# Fitting a minibinder to L-rhamnose mutarotase

This site on L-rhamnose mutarotase from Lipacirellulaceae mixes aromatic and aliphatic side chains with charges and exposed backbone. A binder must cover the nonpolar surfaces while replacing the hydrogen bonds that polar groups otherwise make with water. All structures and binding outcomes here are computed, not measured.

Target sequence: MGAHYGPTNPSPEEQVASGVRRFASFVELVPEQEQQYRKMHAEVWPQVVAACKRANMRNYCIWIQEIGDKKYVFRHFEYTGSDPEADFAAVAEDPTIKEQWWPLTDGCMRPVPGTPADEMWREADLAMHLP

Starting 77-residue binder: RRRDDRSMTEESRRRIRRALRLLRRRPSGESGEAAIAEFLRQNPDLSPEARERIIFLARLFLRRQSGEGISASLLSF

The predicted pose of the binder on its target:
């Protein structure tokens, strides 16, 4: 069962051609760290905001939802750049992100089953976009 | 009360942070996998959960440090 592309589900090529790609992902939220995670996102550090903007990310949304006896973080952002590998690598090299932000947020998360090895977030497939 | 569990969990978090600091500060060119293995060897009393966590977070760090193939799945905002 593969992807179904059409007028309201753009192919990867069509997303690139439109100039906007959309990323949706999810991860388990560590129960003891929920309040720390929420507090960090109520007042995201200006340096982290700036790093995201330099990486051409916009409309970055994070949702938290309980499913069964666990909580999960779902996130979506739009990417408007032309070279996501380079832009995301620049985020990973940012000293505030690398040395302060990620050590804290990584501590709040566990990958869900089915997440590829050595990755934190499980990627979701885009199935529909309606402008 | 879960005092003993909480205390062990807090100590595990401290040791995990220490492991990751050592990894970040290792000499240029020194193998990250070797640094992880040495830390685990010097800390045989870590719980299995703490050991797995250190290995996972260390490999995540090394993946990000490589600068190649940085996908959205590595961006922990």
């Amino acid at each position: 069962m593969g992807a179904h592309y059409g007028p309201t589900n753009p192919s990867p090529e069509e997303q690139v051609a439109s100039g906007v790609r959309r990323f949706a992902s999810f991860v388990e939220l560590v129960p003891e760290q929920e309040q720390q995670y929420r507090k960090m996102h109520a007042e995201v550090w200006p340096q982290v905001v700036a790093a995201c903007k330099r990486a051409n990310m916009r409309n970055y949304c994070i949702w938290i939802q309980e499913i069964g006896d666990k909580k999960y973080v779902f996130r979506h952002f739009e990417y408007t750049g032309s070279d996501p590998e380079a832009d995301f690598a620049a985020v990973a090299e940012d000293p505030t992100i690398k040395e302060q932000w990620w050590p804290l947020t990584d501590g709040c998360m566990r990958p869900v089953p089915g997440t590829p090895a050595d990755e934190m977030w499980r990627e979701a497939d885009l199935a529909m976009h309606l402008p | 009360r879960r005092r003993d569990d909480r205390s062990m969990t807090e100590e595990s978090r401290r040791r995990i942070r220490r492991a990751l600091r050592l990894l970040r500060r290792r000499p240029s060119g020194e193998s990250g996998e070797a640094a992880i293995a040495e830390f685990l060897r010097q800390n045989p009393d870590l719980s299995p959960e703490a050991r797995e966590r250190i290995i996972f977070l260390a490999r995540l760090f090394l993946r990000r440090q490589s600068g190649e193939g940085i996908s959205a799945s590595l961006l922990s905002f």

Each mutant is made from the running best, initially this binder, and its mutations are carried forward only if predicted binding improves. Residues belong to the binder unless labeled as the target's.

## Helix 3 and the C-terminal loop

Mutant 1 is R13Y's first appearance, in R13->Y + R53->Y + L60->Q. R13 in helix 1 grazes target Q33. In helix 3, R53 hydrogen-bonds to the backbone of target D106 and M109, and L60 rests on target M120. When modeled, the complex is greatly destabilized. No reliable pose emerges, leaving the cause open.

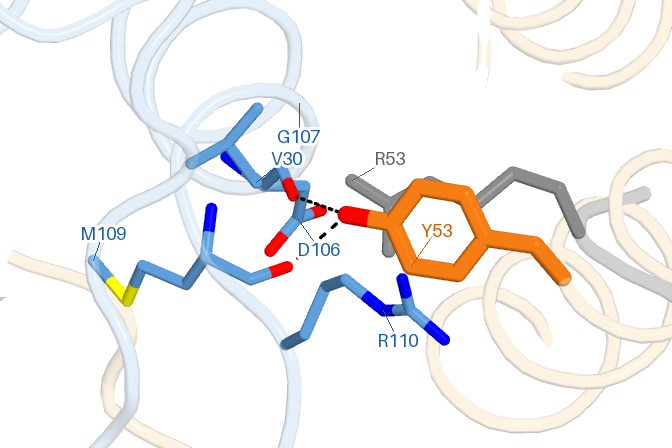
R53->Y near target D106, M109 and R110, with the old side chain gray, the new one orange and target residues blue. These views use one predicted model apiece and draw its polar contacts as dashes; the text counts only contacts that most of the models share.

Mutant 2 is R24->S + R53->L + L57->I + S76->A. R24 skims target P103, while R53, L57 and the loop's S76 all contact target D106. For predicted binding, the combination is highly detrimental. The binder's placement is uncertain, but removing hydrogen-bonding side chains at 53 and 76 may contribute.

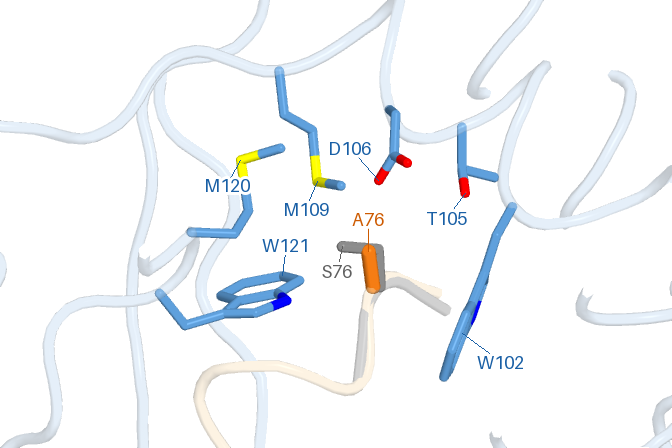
S76->A near target W102, T105, D106 and M109.

Mutant 3 carries R13->M + R63->Y + L75->F + S76->D. R63 forms a salt bridge with target E119, and L75 nestles against target F88, V91 and W102. This binder is predicted to fall far below the running best. It has no dependable pose, though aspartate at 76 could plausibly repel target D106.

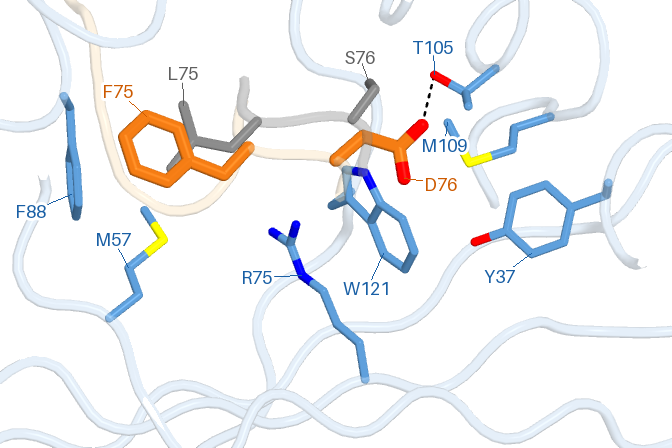
S76->D + L75->F near target M57, F88, T105 and W121.

Mutant 4, I70->L + S73->V, alters an isoleucine touching target F88 and A89 and a serine hydrogen-bonded to target E119. It produces weaker predicted binding. Leucine keeps the same partners, but valine loses that hydrogen bond and backbone bonds to target M120 and E123, suggesting that the hydroxyl helps position the loop.

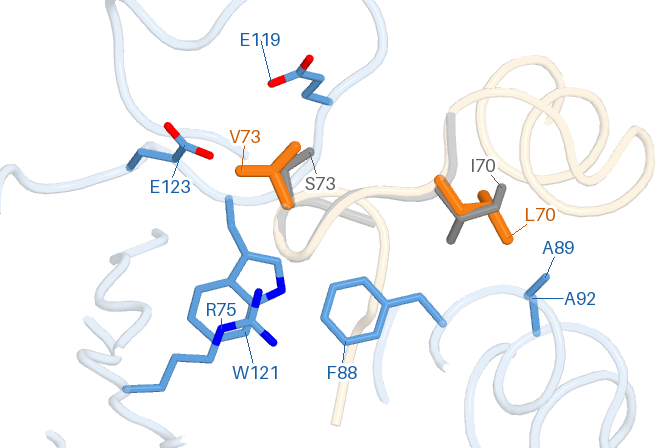
S73->V + I70->L near target F88, A89, E119 and W121.

Mutant 5, D4->F + R13->Y + L60->Q, revisits the contacts with target Q33 and M120 and replaces D4, which has no steady partner. In the model, the complex is destabilized. Y13 and Q60 gain hydrogen bonds to target E32 and D106, respectively, but S76 stops touching target M109. Perhaps the nonpolar target M120 suits leucine better than glutamine.

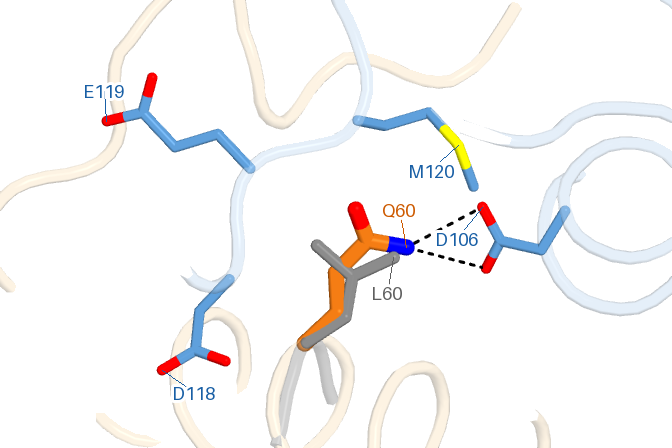
L60->Q near target D106 and M120.

Mutant 6 is R53->Y + L74->I, replacing the arginine bonded to the target's backbone and a leucine beside target E119. The pair is predicted to be detrimental. Y53 preserves the hydrogen bonds and adds contact with target R110, and I74 keeps its neighbor, so the contacts do not explain the loss.

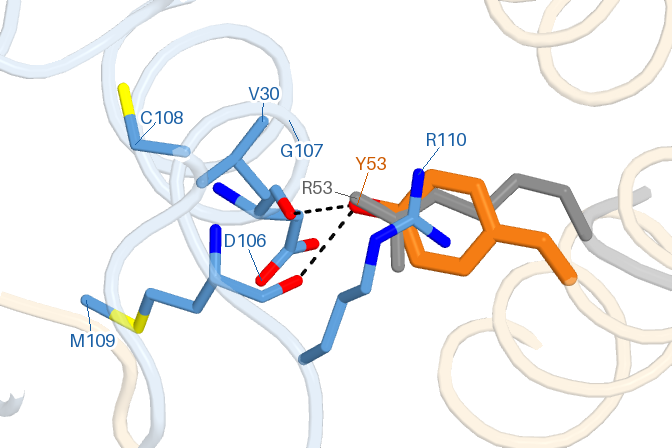
R53->Y near target D106, M109 and R110.

Mutant 7, R13->P + L60->I + I70->W + L74->F, changes side chains facing target Q33, M120, F88 and E119, respectively. It underperforms the running best in modeled binding. W70 reaches additional surface, including target W102, but I60 leaves target M120 and R63 loses its salt bridge. These losses may outweigh the broader packing.

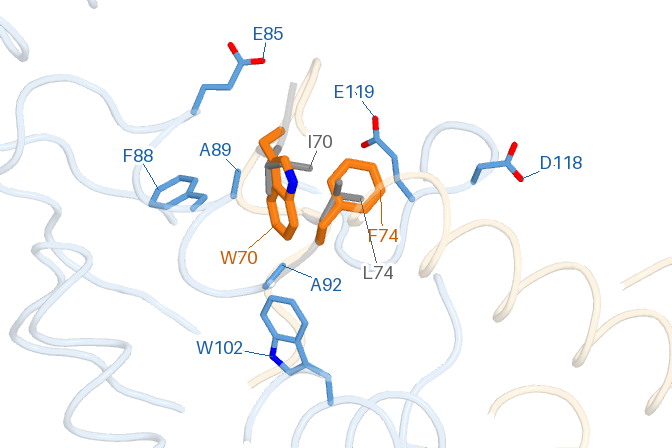
I70->W + L74->F near target F88, A89, W102 and E119.

## Helix 1 and the flanks of the site

Mutant 8 is D5->E + R13->Y + R21->M. Of the old residues, only R13 has even a slight contact, with target Q33. The result is essentially unaltered predicted binding. Y13 merely brushes target V30, E32, Q33 and G107, and the others remain unengaged, probably changing too little to matter.

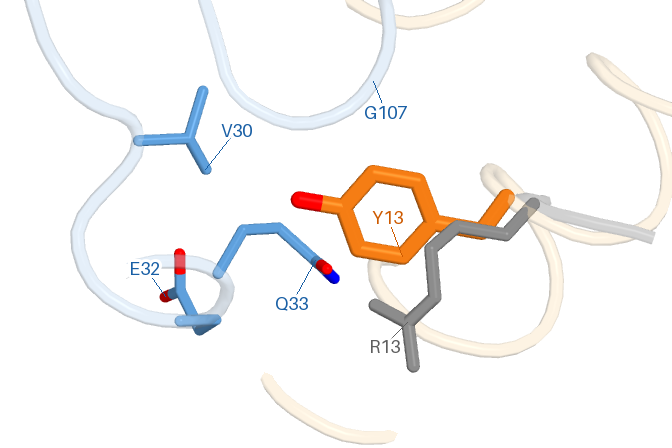
R13->Y near target V30, E32, Q33 and G107.

Mutant 9 is E10->Q + R17->P + R24->A + F61->Q. E10 and R17 lack steady partners, R24 skims target P103, and F61 lies against target K98. When modeled, the complex is stabilized, making this the running best. P17 now meets target P103 and L104, A24 meets target K98 and E99, and Q61 hydrogen-bonds to the backbone of target K98. L20 also settles onto target P103 and D106. Smaller side chains may let helix 1 approach more closely, though no mutation is isolated.

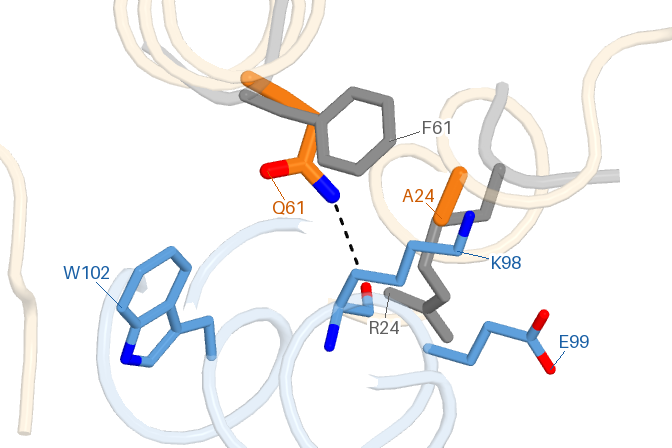
R24->A + F61->Q near target K98, E99 and W102, with the old binder laid onto the new pose.

Mutant 10, L20->A + R25->I + R64->D, trims that newly engaged leucine and replaces arginines salt-bridged to target E99 and D106. For predicted binding, this is severely detrimental. No trustworthy pose results. Lost charge pairing and an aspartate facing target D106 are plausible causes.

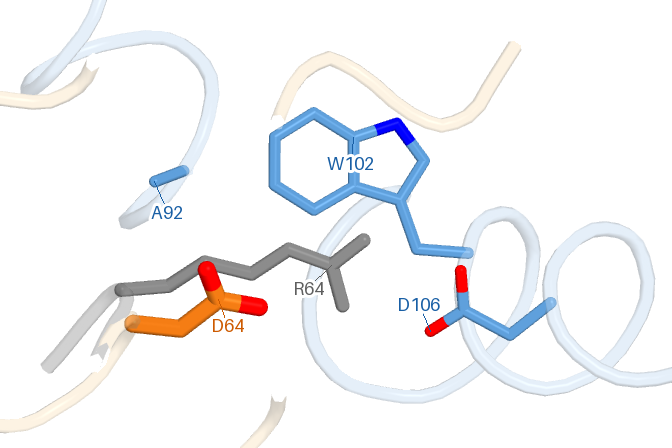
R64->D near target A92, W102 and D106.

Mutant 11 carries R13->Y + Q65->E + S76->N. R13 now pairs with target E32, Q65 grazes target E93, and S76 hydrogen-bonds to target D106. This binder is predicted to outperform the running best and replaces it. Y13 covers target V30, E32 and Q33, E65 forms a salt bridge with target K98, and N76 hydrogen-bonds to both target D106 and W121. Together these gains seem to outweigh the loss of Q61's hydrogen bond.

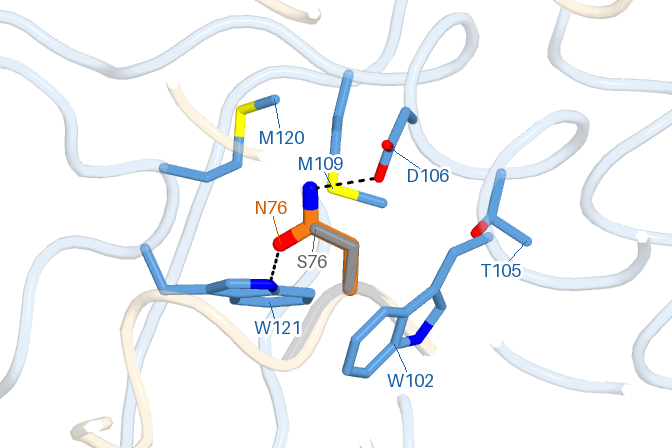
S76->N near target D106, M109, M120 and W121.

Mutant 12 is T9->S + R53->Y. T9 has no steady contact, while R53 now bonds to the backbone of target G107 and M109, close to the like-charged target R110. The pair produces tighter predicted binding and is carried forward. Y53 keeps those bonds and lies against target G107 and R110, plausibly relieving repulsion, while S9 stays unengaged. The same tyrosine appears in mutants 1 and 6, so any benefit seems to depend on the surrounding sequence.

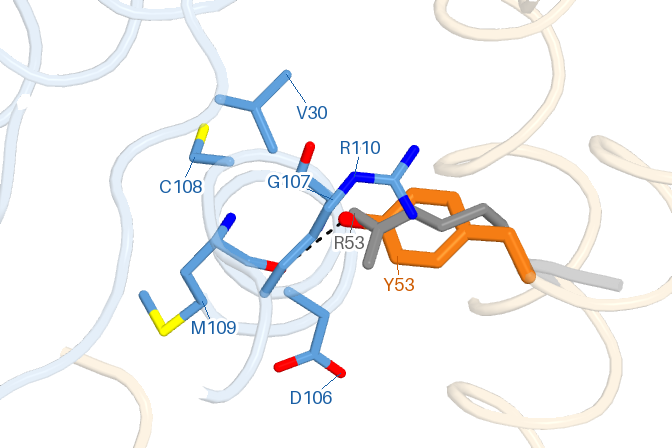
R53->Y near target G107, M109 and R110.

## The aromatic pocket and its charged rim

Mutant 13 is F56->R + L60->A + R63->I + L75->F. F56 and L60 cover target M120, R63 pairs with target E119, and L75 contacts target F88 and W102. The modeled complex is greatly destabilized. R56 finds backbone hydrogen bonds and F75 adds contact with target M57 and V91, but A60 scarcely reaches target M120 and I63 cannot form a salt bridge. A looser grip by helix 3 is a likely contributor.

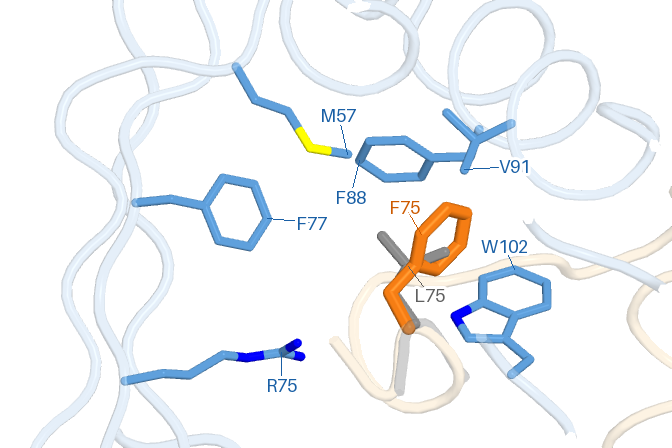
L75->F near target M57, F88, V91 and W102.

Mutant 14, R3->Y + L75->S, changes an unengaged arginine and the leucine against target F88 and W102. It is predicted to be detrimental to binding. Y3 reaches target R110, but S75 leaves those aromatic rings and A72 loses its contacts. Serine is probably too small and polar for this pocket.

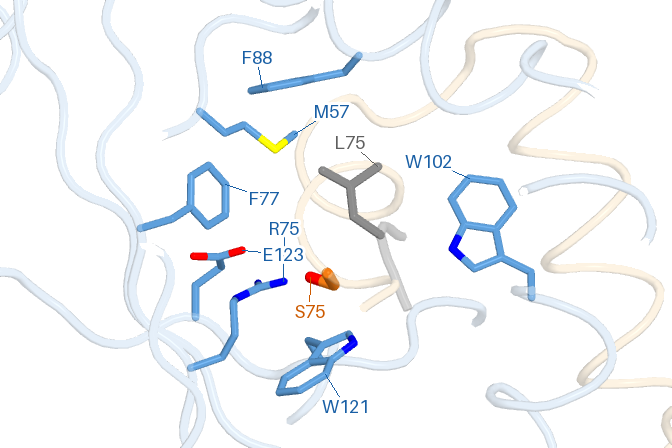
L75->S near target F88, W102 and W121.

Mutant 15 carries Y13->I + R63->K + R64->N. Y13 hydrogen-bonds to target R110, and the arginines pair with target E119 and D106. This binder is expected to underperform the running best by a wide margin. I13 loses the hydrogen bond, K63 switches to target D118, and N64 touches only target A92. The reach of these side chains may matter as well as their charge.

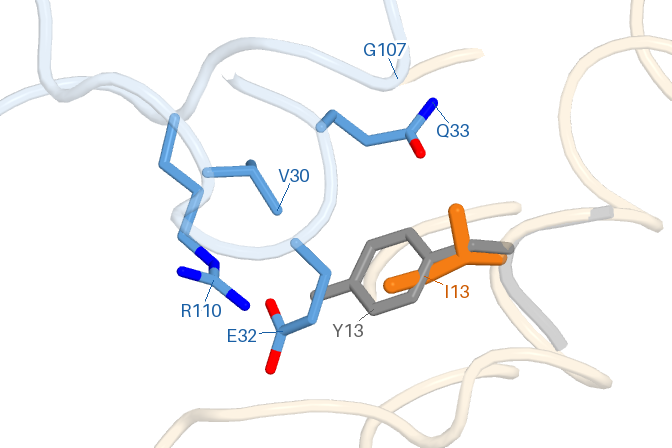
Y13->I near target V30, E32, Q33 and R110.

Mutant 16 is I16->F + I70->L. I16 sits on target G107, and I70 on target F88 and A89. The pair yields weaker predicted binding. L70 retains its neighbors, but F16 finds no steady partner and E65 loses its salt bridge. The ring may fit poorly, although leucine at 70, also present in mutant 4, could share the blame.

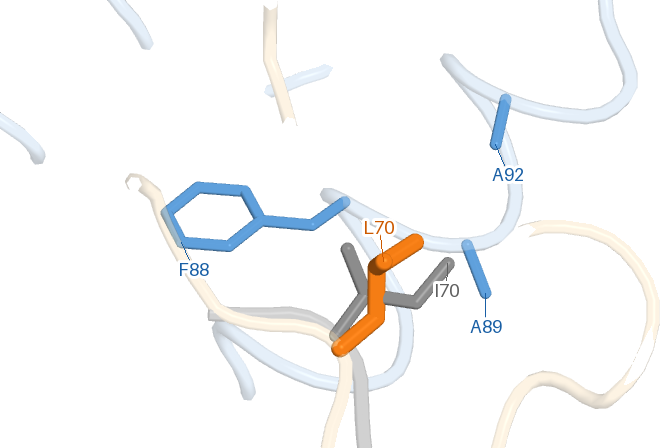
I70->L near target F88, A89 and A92.

Mutant 17, R64->H + I70->V + N76->E, shortens the side chain on target F88 and replaces the arginine and asparagine bonded to target D106. When modeled, the complex is strongly destabilized. The binder adopts another pose, with H64 at target P103 and L104 and neither V70 nor E76 in steady contact. As with aspartate, a negative charge at 76 may repel target D106.

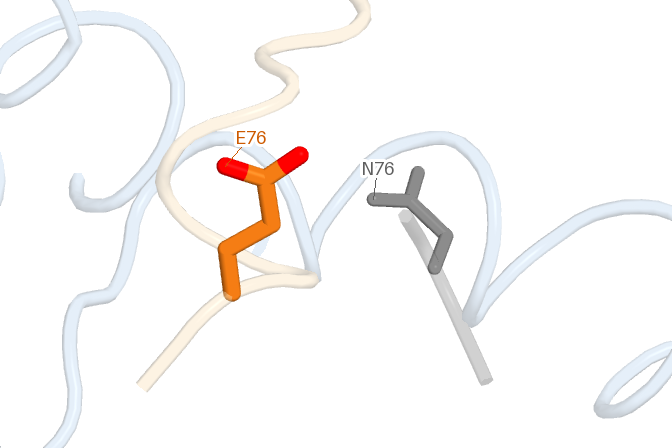
N76->E, with the old binder laid onto the new pose.

## The whole interface

The overall best is mutant 12, predicted to bind far better than the start, with a confidently modeled interface. It carries T9->S + E10->Q + R13->Y + R17->P + R24->A + R53->Y + F61->Q + Q65->E + S76->N.

Final sequence: RRRDDRSMSQESYRRIPRALRLLARRPSGESGEAAIAEFLRQNPDLSPEAREYIIFLARLQLRRESGEGISASLLNF

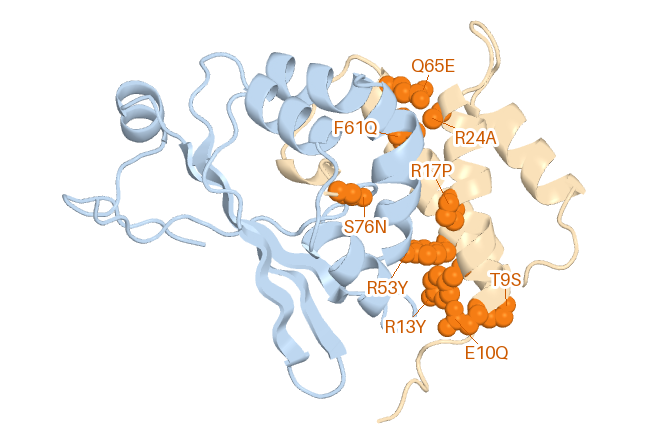
The final complex, with the target pale blue, the binder pale orange and side chains that differ from the start as orange spheres.

The predictions favor a C-terminal loop that sets nonpolar I70, A72, L75 and F77 against the target's hydrophobic residues, with neutral hydrogen-bonding side chains at 73 and 76. On helix 3, they favor F56 and L60 over target M120, arginines at 63 and 64 facing target E119 and D106, and E65 facing target K98. In this setting, Y53 suits the surface beside target R110. On helix 1, they favor compact residues at 17 and 24, packing by Y13, I16 and L20, and R25 opposite target E99.

Because the mutations come in groups, these individual preferences are inferences. The predictions disfavor combinations that place acids at 64 or 76, remove the salt-bridging arginines, or replace L60, I70 or L75, even where the substitute touches more of the target.